# Fitting an antibody to a helix and a strand edge

How does an antibody hold a surface that is partly greasy and partly charged? The target here, an ABM domain-containing protein from Actinomycetes, offered a helical stretch of small and nonpolar residues that ran into acidic side chains and exposed backbone. Nonpolar groups generally favor burial, whereas charges and backbone amides need partners once they lose their water.

Target sequence: MAVVRTTRFQVDPEVVDEFLRRRAVMIDTLRQAFPGLVQARLARVDERTWVDTWLWESAEHVQAALGGAATIPAVPAAFELVSDAEAEQAEVVDAR

Starting antibody Fv: VH: EVQLVESGGGLVQPGGSLRLSCAASGFTYRSYLTHWVRQAPGKGLEWVGAIYAGIDFINYADSVKGRFTISADTSKNTAYLQMNSLRAEDTAVYYCARDKTGRFKGYFAYWGQGTLVTVSS VL: DIQMTQSPSSLSASVGDRVTITCRASQVIDDKVAWYQQKPGKAPKLLIYAADKLQSGVPSRFSGSGSGTDFTLTISSLQPEDFATYYCQQDYNLAVTFGQGTKVEIK

Computed backbone of the complex, before any changes:
């Protein structure tokens, strides 16, 4: 069963370009290390607030990636520029 | 002002269980990465694990995986270390610690004073 | 795990001496190193972060250097309050590891 993991967080406007570069590296590295990430979509809510939506093939794929992310330096490198992060996970029940 | 206060240490027999608490003030556990670090008597520092409650991130050192569980109660702004199947080598002072910025880094600028756990028959 | 090997394990020195402690990582970790001072019965105190950046409130006689795998903590002129145990620590990933410590004793 596919799942969506959505993370809402703050990024200082002055570091957005650097955050986007680090996020790209993080995603590329995670895909090489862990299967199941289908899509990652980042949206801007306002000058500082972002919503990052990651579609995974299953909850098991999310758990494997969460468990292994600690050893991937690109992960803390990207999250270093983020504050007030909160995540939620939901099961996909309809997609068109 | 950031403060961390550990509690719950004591004497416990091998195979027993104990829960440590780390009460925080000056920041919220939900939005910050917080770590547990221990030090056996006369020995060096050993990282135990970390939690970022807001994103459900929890990581453990290999030496405690499967025996220890880290959790947080954000309504009480407190993190917990549940220690099960305790062994003599788990005898240590247990510290909670936070990075200088509280983000995904481990430059531990803030430490509690520690709580002693003694595992002895 | 990234192993951090400190050298020496202990040393004796006099007030005013220049003291150097080294730390080697088992892989390249860029500048992701911190140094801590610990006195008996107390929690560690952060001295240096990001290999060479001095933490606020730390005296300027403390300095750090290195990148890649080899890192050094230097105390330019040892003071009575500097007799303590020192630890290096990597922050390259979220599986944090410490060096085994270096005890600096009065000669």

All complexes were modelled, so every structure and binding outcome here was computed rather than measured. HC and LC mark the antibody's heavy and light chains, each numbered sequentially, and residues without a chain label belong to the target. In each round, a script made swaps in the best design so far, called the reference.

## 1. HC K105I

HC K105, in CDR-H3, lay against the target's E80 and was swapped for isoleucine. Predicted binding was essentially unchanged, and the reference stayed. Isoleucine also rested on E80, suggesting that a hydrocarbon side chain could supply what lysine offered in this pose.

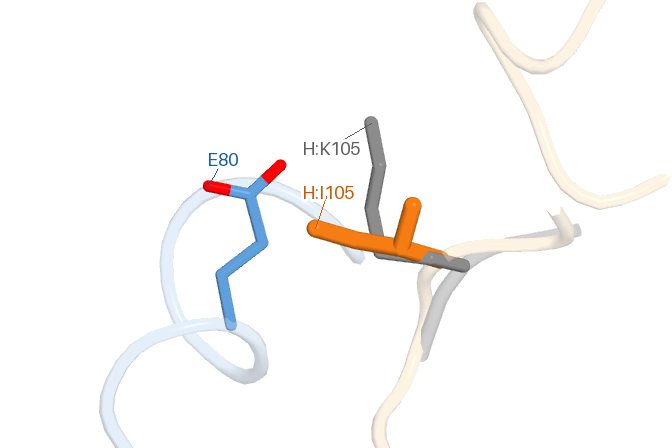
HC K105I beside E80, with the old side chain in gray, the new one in orange and target residues in blue. The close-ups each come from a single predicted structure, whose polar contacts are dashed; a bond that most other predictions lack is treated as absent in the text.

## 2. HC I55P

In CDR-H2, HC I55 covered A85, E86 and A87, and its backbone hydrogen-bonded to R5. With proline there, the design ranked worse. The R5 bond survived, but the packing shrank to A85, and HC Y52 and HC R103 lost their bonds to the target backbone. The short, rigid ring probably fitted the strand edge poorly.

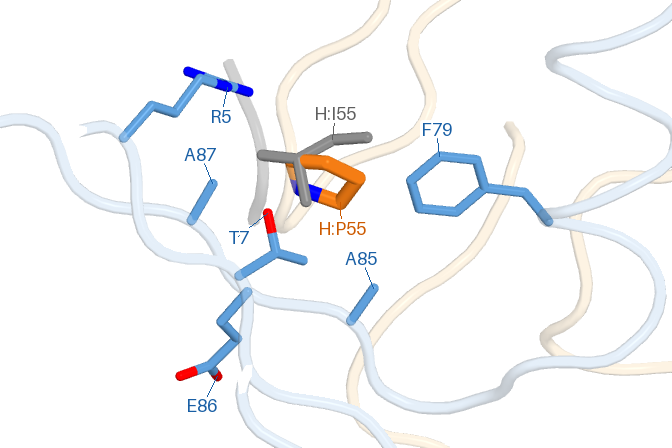
HC I55P with R5, F79, A85, E86 and A87.

## 3. HC F57I

Further along that loop, HC F57 leaned on A70. Swapping in isoleucine left the predicted ranking about level, and the swap was not kept. The smaller side chain only grazed L66 and A70, while CDR-H1 exchanged some contacts for others. The aromatic ring seemed dispensable.

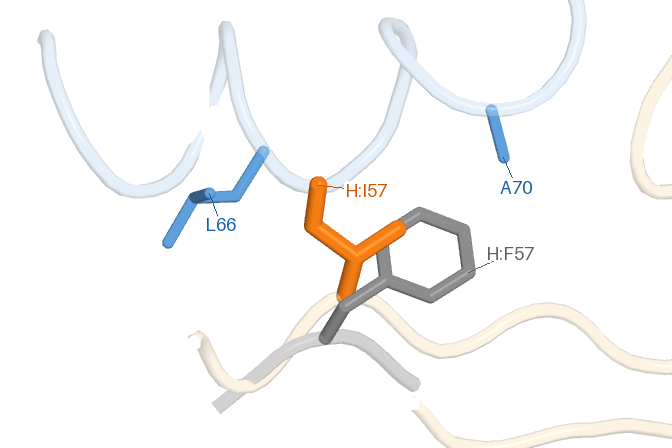
HC F57I near L66 and A70.

## 4. HC R103P

HC R103, in CDR-H3, lay across E80 and V82 and hydrogen-bonded to the E80 backbone. The predicted effect of proline was negative. It kept the V82 contact but lost E80, plausibly because it had neither arginine's reach nor a hydrogen to donate.

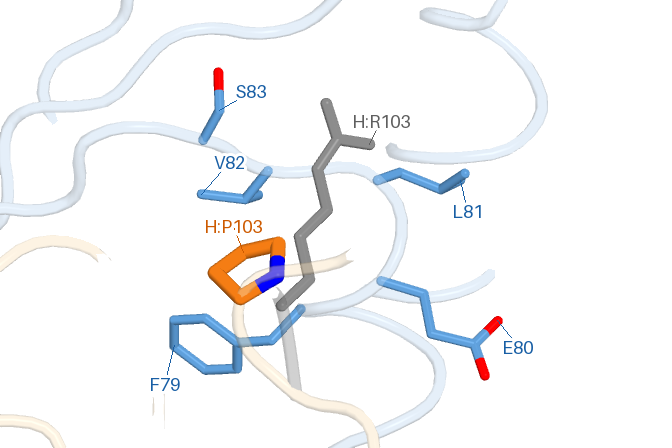
HC R103P beside the stretch from F79 to S83.

## 5. HC R103Y

The same arginine, with its hold on E80 and V82, next became tyrosine. This swap was computed to be unfavorable. The ring settled on L81, V82 and S83, and LC L94 came away from A70. Both replacements had given up the E80 backbone bond, which suggested that packing alone could not substitute for it.

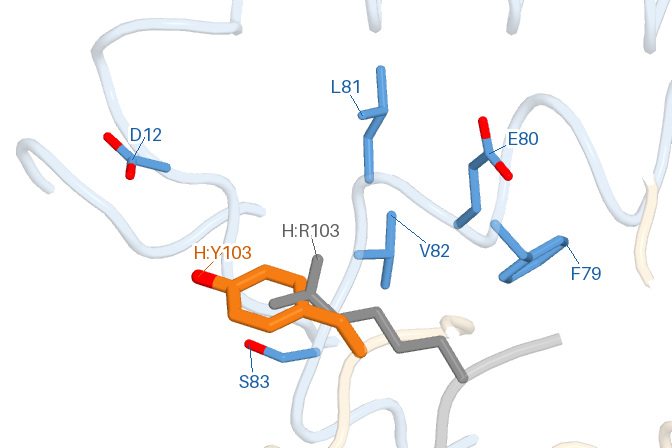
HC R103Y with E80, L81, V82 and S83.

## 6. HC Y52D and LC L94F

HC Y52, in CDR-H2, sat on A85 and hydrogen-bonded to its backbone. LC L94, in CDR-L3, touched A70 and P76 and shared a backbone hydrogen bond with A70. They became aspartate and phenylalanine, and predicted binding was reduced.

Aspartate found no lasting contact, while phenylalanine kept the packing but lost the backbone bond. Either loss could have been responsible.

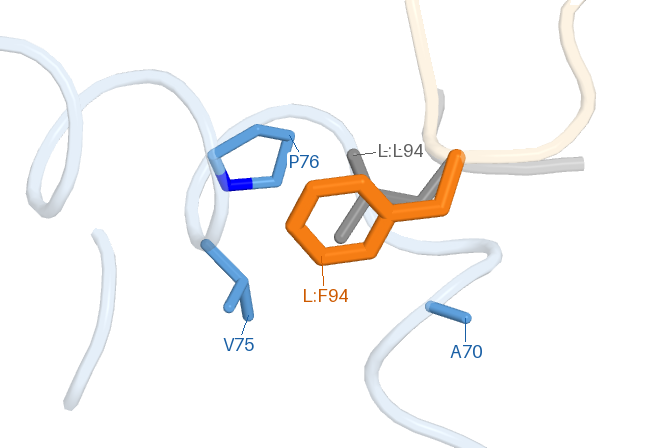
LC L94F with A70, V75 and P76.

## 7. HC S31N and HC D56E

HC S31, in CDR-H1, only brushed D84, and HC D56 had glancing contacts with R5, L66 and A87. Lengthening them to asparagine and glutamate made no appreciable predicted difference, so neither was kept.

Yet asparagine met D84 and hydrogen-bonded to E86 and the A85 backbone, and glutamate formed a salt bridge with R5. Perhaps these bonds merely repaid the cost of displacing water.

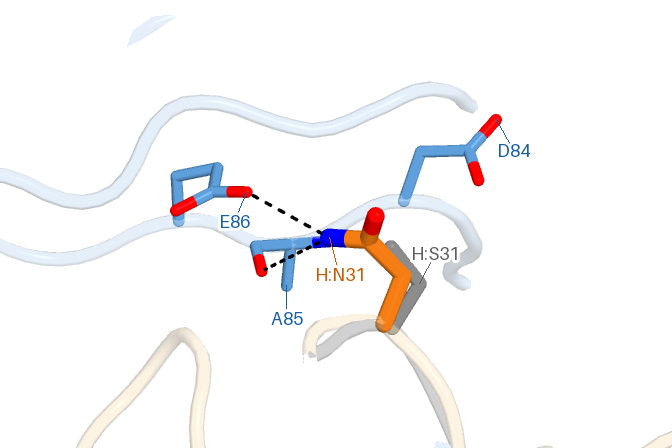
HC S31N with D84, A85 and E86.

## 8. LC A95L

LC A95, in CDR-L3, scarcely reached A70. With leucine in its place, the design ranked better and became the reference. The longer side chain nestled against A70 and T71, probably burying helix surface that alanine's methyl group had left uncovered.

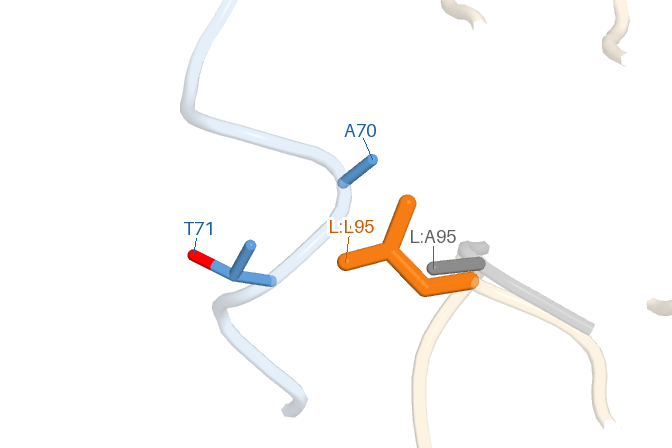
LC A95L against A70 and T71.

## 9. HC Y52L

HC Y52, still resting on A85 and bonded to its backbone, was now swapped alone for leucine. The variant was less likely to bind, by the model. Leucine made no stable contact, and a salt bridge that the reference now had between HC K105 and E80 also disappeared. Hydrophobicity apparently could not replace tyrosine's reach and hydroxyl group.

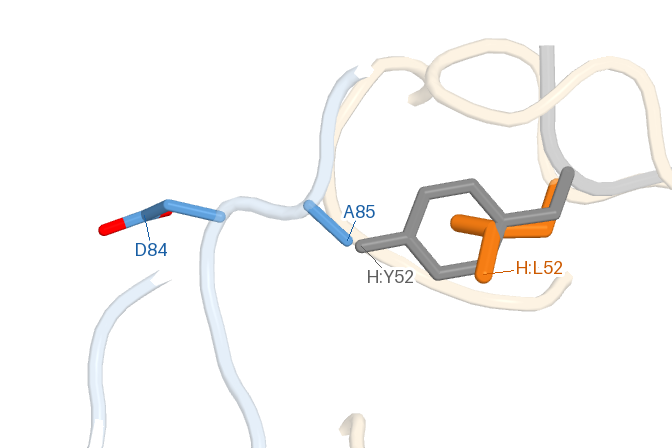
HC Y52L near D84 and A85.

## 10. HC S31T and LC N93I

HC S31 skimmed D84 and E86, while LC N93, in CDR-L3, rested on T71. They became threonine and isoleucine. Predicted binding was improved, and both swaps entered the reference.

Threonine fitted against D84 and E86, isoleucine spanned T71 and P73, and LC L95 gained a backbone bond with A70. Closer packing was a plausible explanation, though neither swap could be credited separately.

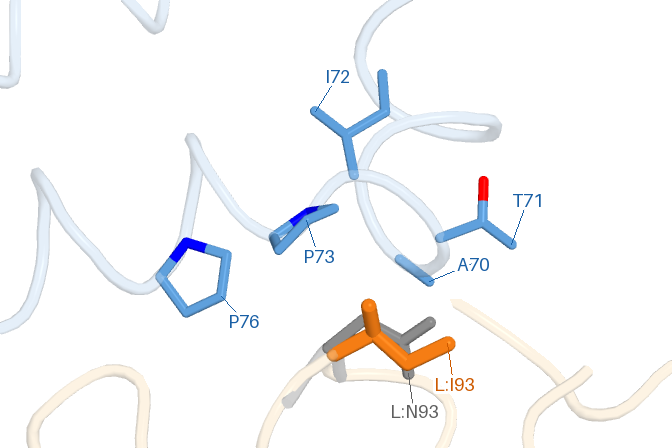
LC N93I with A70, T71 and P73.

## 11. HC G54W and HC R103W

HC G54, in CDR-H2, shared a backbone hydrogen bond with A87, and HC R103 held E80 and V82. Both became tryptophan, and the predicted effect was strongly negative. No reliable pose emerged, so new contacts could not be read. Crowding at the glycine and loss of the arginine were both possible causes.

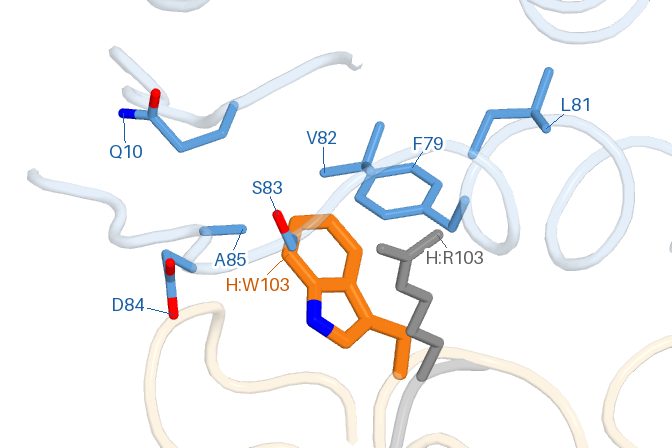
HC R103W, laid onto the reference pose, with F79 and the stretch from L81 to A85.

## 12. HC T31Y and HC G54I

HC T31, lying against D84 and E86, became tyrosine, and HC G54, bonded to A87, became isoleucine. The pair ranked far worse, again without a trustworthy pose. Replacing the glycine was common to this round and the previous one, hinting at little room beside the strand, but it was never tested alone.

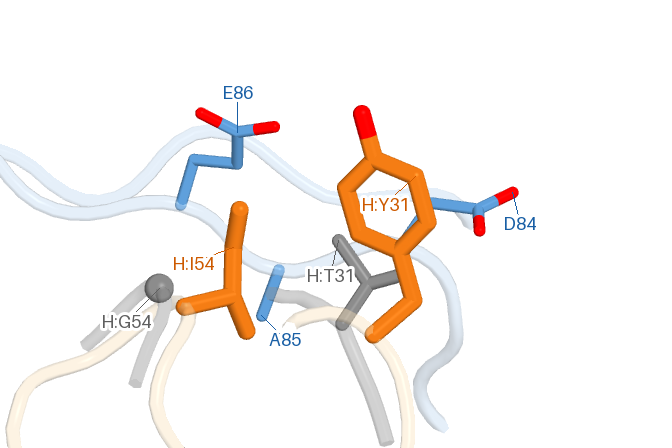
HC G54I and HC T31Y, laid onto the reference pose, with D84, A85 and E86.

## 13. HC Y52R

This time HC Y52, the partner of A85, became arginine. Predicted binding was sharply reduced. Arginine made only faint contact with F79, D84 and A85, and HC T31 slipped off D84. Like aspartate and leucine, it failed to reproduce the A85 packing and backbone bond, suggesting that this spot depended on geometry more than charge.

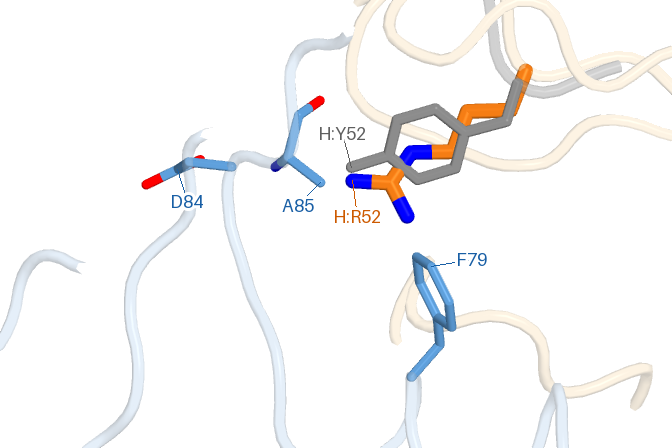
HC Y52R with F79, D84 and A85.

## 14. LC L94Y

LC L94 touched A70 and P76, with its backbone bonded to A70. Tyrosine there was computed to be unfavorable. It reached P76 and A77 and hydrogen-bonded to E80, but let go of A70. Phenylalanine had also lost that backbone bond, so an aromatic ring may have pushed the loop out of register with the helix.

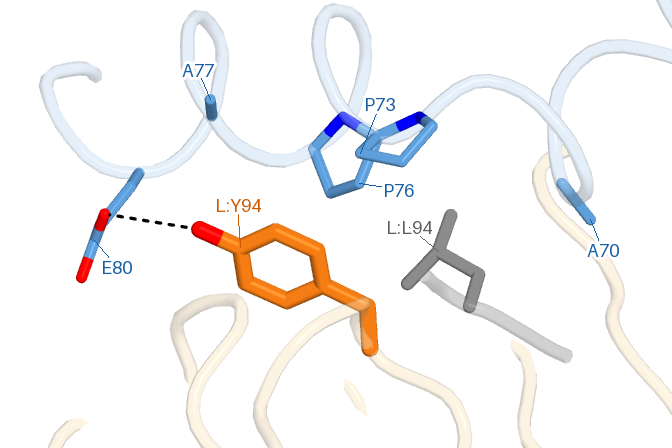
LC L94Y with A70, P76, A77 and E80.

## 15. HC I55L

HC I55, covering A85 through A87 and bonded through its backbone to R5, became its isomer leucine. The predicted effect was positive, and this design became the reference.

Leucine kept R5, A85 and E86 and traded A87 for F79, while HC F57 regained a contact with A70 lost in round 10. Branching farther from the backbone may have improved the fit. Touching F79 was an incomplete explanation, since isoleucine had done so in some lower-ranked variants.

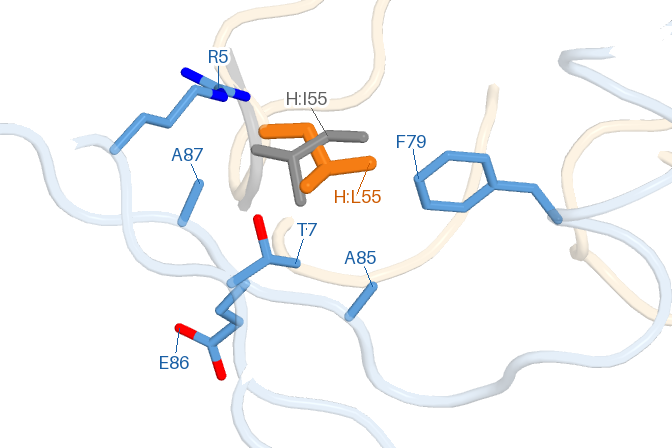
HC I55L with R5, F79, A85, E86 and A87.

## 16. HC K105I

The swap from round 1 returned, with HC K105 now both lying against E80 and forming a salt bridge to it. By the model, the variant was much less likely to bind.

Isoleucine kept the packing but could not pair with the charge, and LC I93 and LC L94 lost contacts with the helix. The starting design had no such bridge to lose, which probably explained the different outcomes.

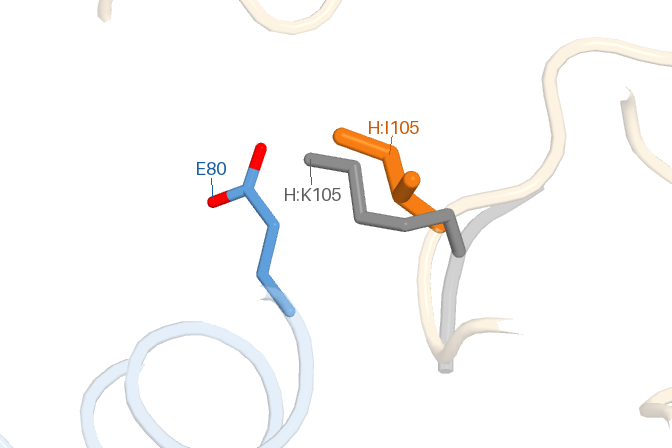
HC K105I next to E80.

## 17. HC F104L and HC K105I

In CDR-H3, HC F104 covered V75, P76 and F79, while HC K105 paired with E80. Swapping them for leucine and isoleucine was computed to be highly unfavorable.

Leucine retained only F79, isoleucine hardly reached E80, and LC L94 and LC L95 lost their backbone bonds to A70. Because HC K105I alone had already caused a large predicted drop, the cost of losing the phenylalanine remained uncertain.

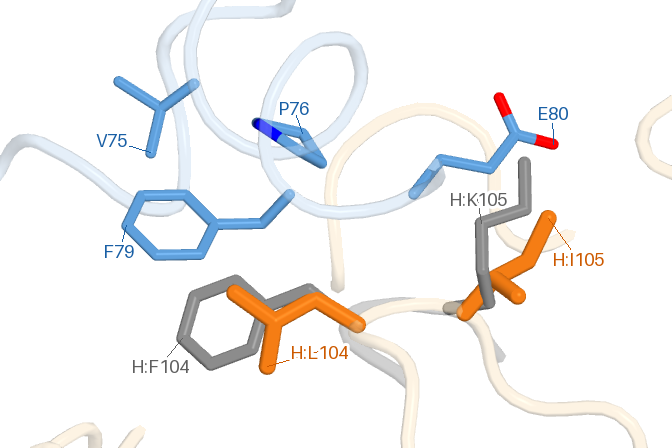
HC F104L and HC K105I with V75, P76, F79 and E80.

## What the predictions favored

The best design came from round 15 and carried HC S31T, HC I55L, LC N93I and LC A95L. It ranked far better than the start, with a confidently modelled interface.

Final design: VH: EVQLVESGGGLVQPGGSLRLSCAASGFTYRTYLTHWVRQAPGKGLEWVGAIYAGLDFINYADSVKGRFTISADTSKNTAYLQMNSLRAEDTAVYYCARDKTGRFKGYFAYWGQGTLVTVSS VL: DIQMTQSPSSLSASVGDRVTITCRASQVIDDKVAWYQQKPGKAPKLLIYAADKLQSGVPSRFSGSGSGTDFTLTISSLQPEDFATYYCQQDYILLVTFGQGTKVEIK

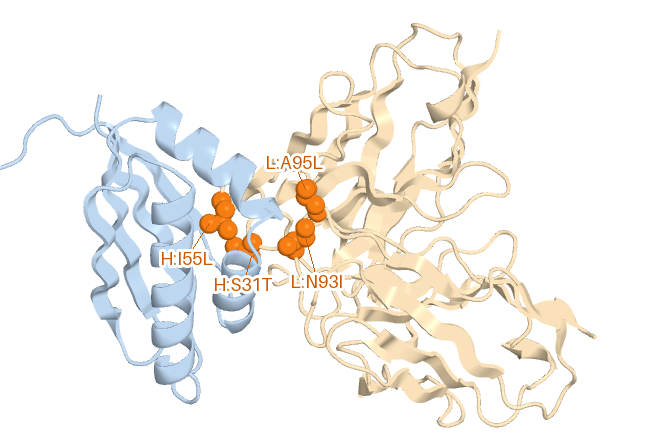
The final complex, with the target in pale blue, the antibody in pale orange and side chains that differ from the start as orange spheres.

Along the helical stretch from A70 to P76, the predictions favored aliphatic side chains: leucine at LC 94 and LC 95, with their backbones bonded to A70, and possibly isoleucine at LC 93. HC F104 covered the neighboring patch around F79, though its importance was not isolated.

Around E80, they favored arginine at HC 103 to bond with the backbone, and lysine at HC 105 once it could form a salt bridge. At the strand edge, they favored tyrosine at HC 52 for A85 and leucine at HC 55, with glycine at HC 54 and a compact threonine at HC 31 supported only by paired swaps.

They weighed against proline at HC 55 or HC 103, tyrosine at LC 94 and probably bulk at HC 54. Broadly, predicted binding benefited from modest gains in packing that preserved the backbone hydrogen bonds and the pairing with E80.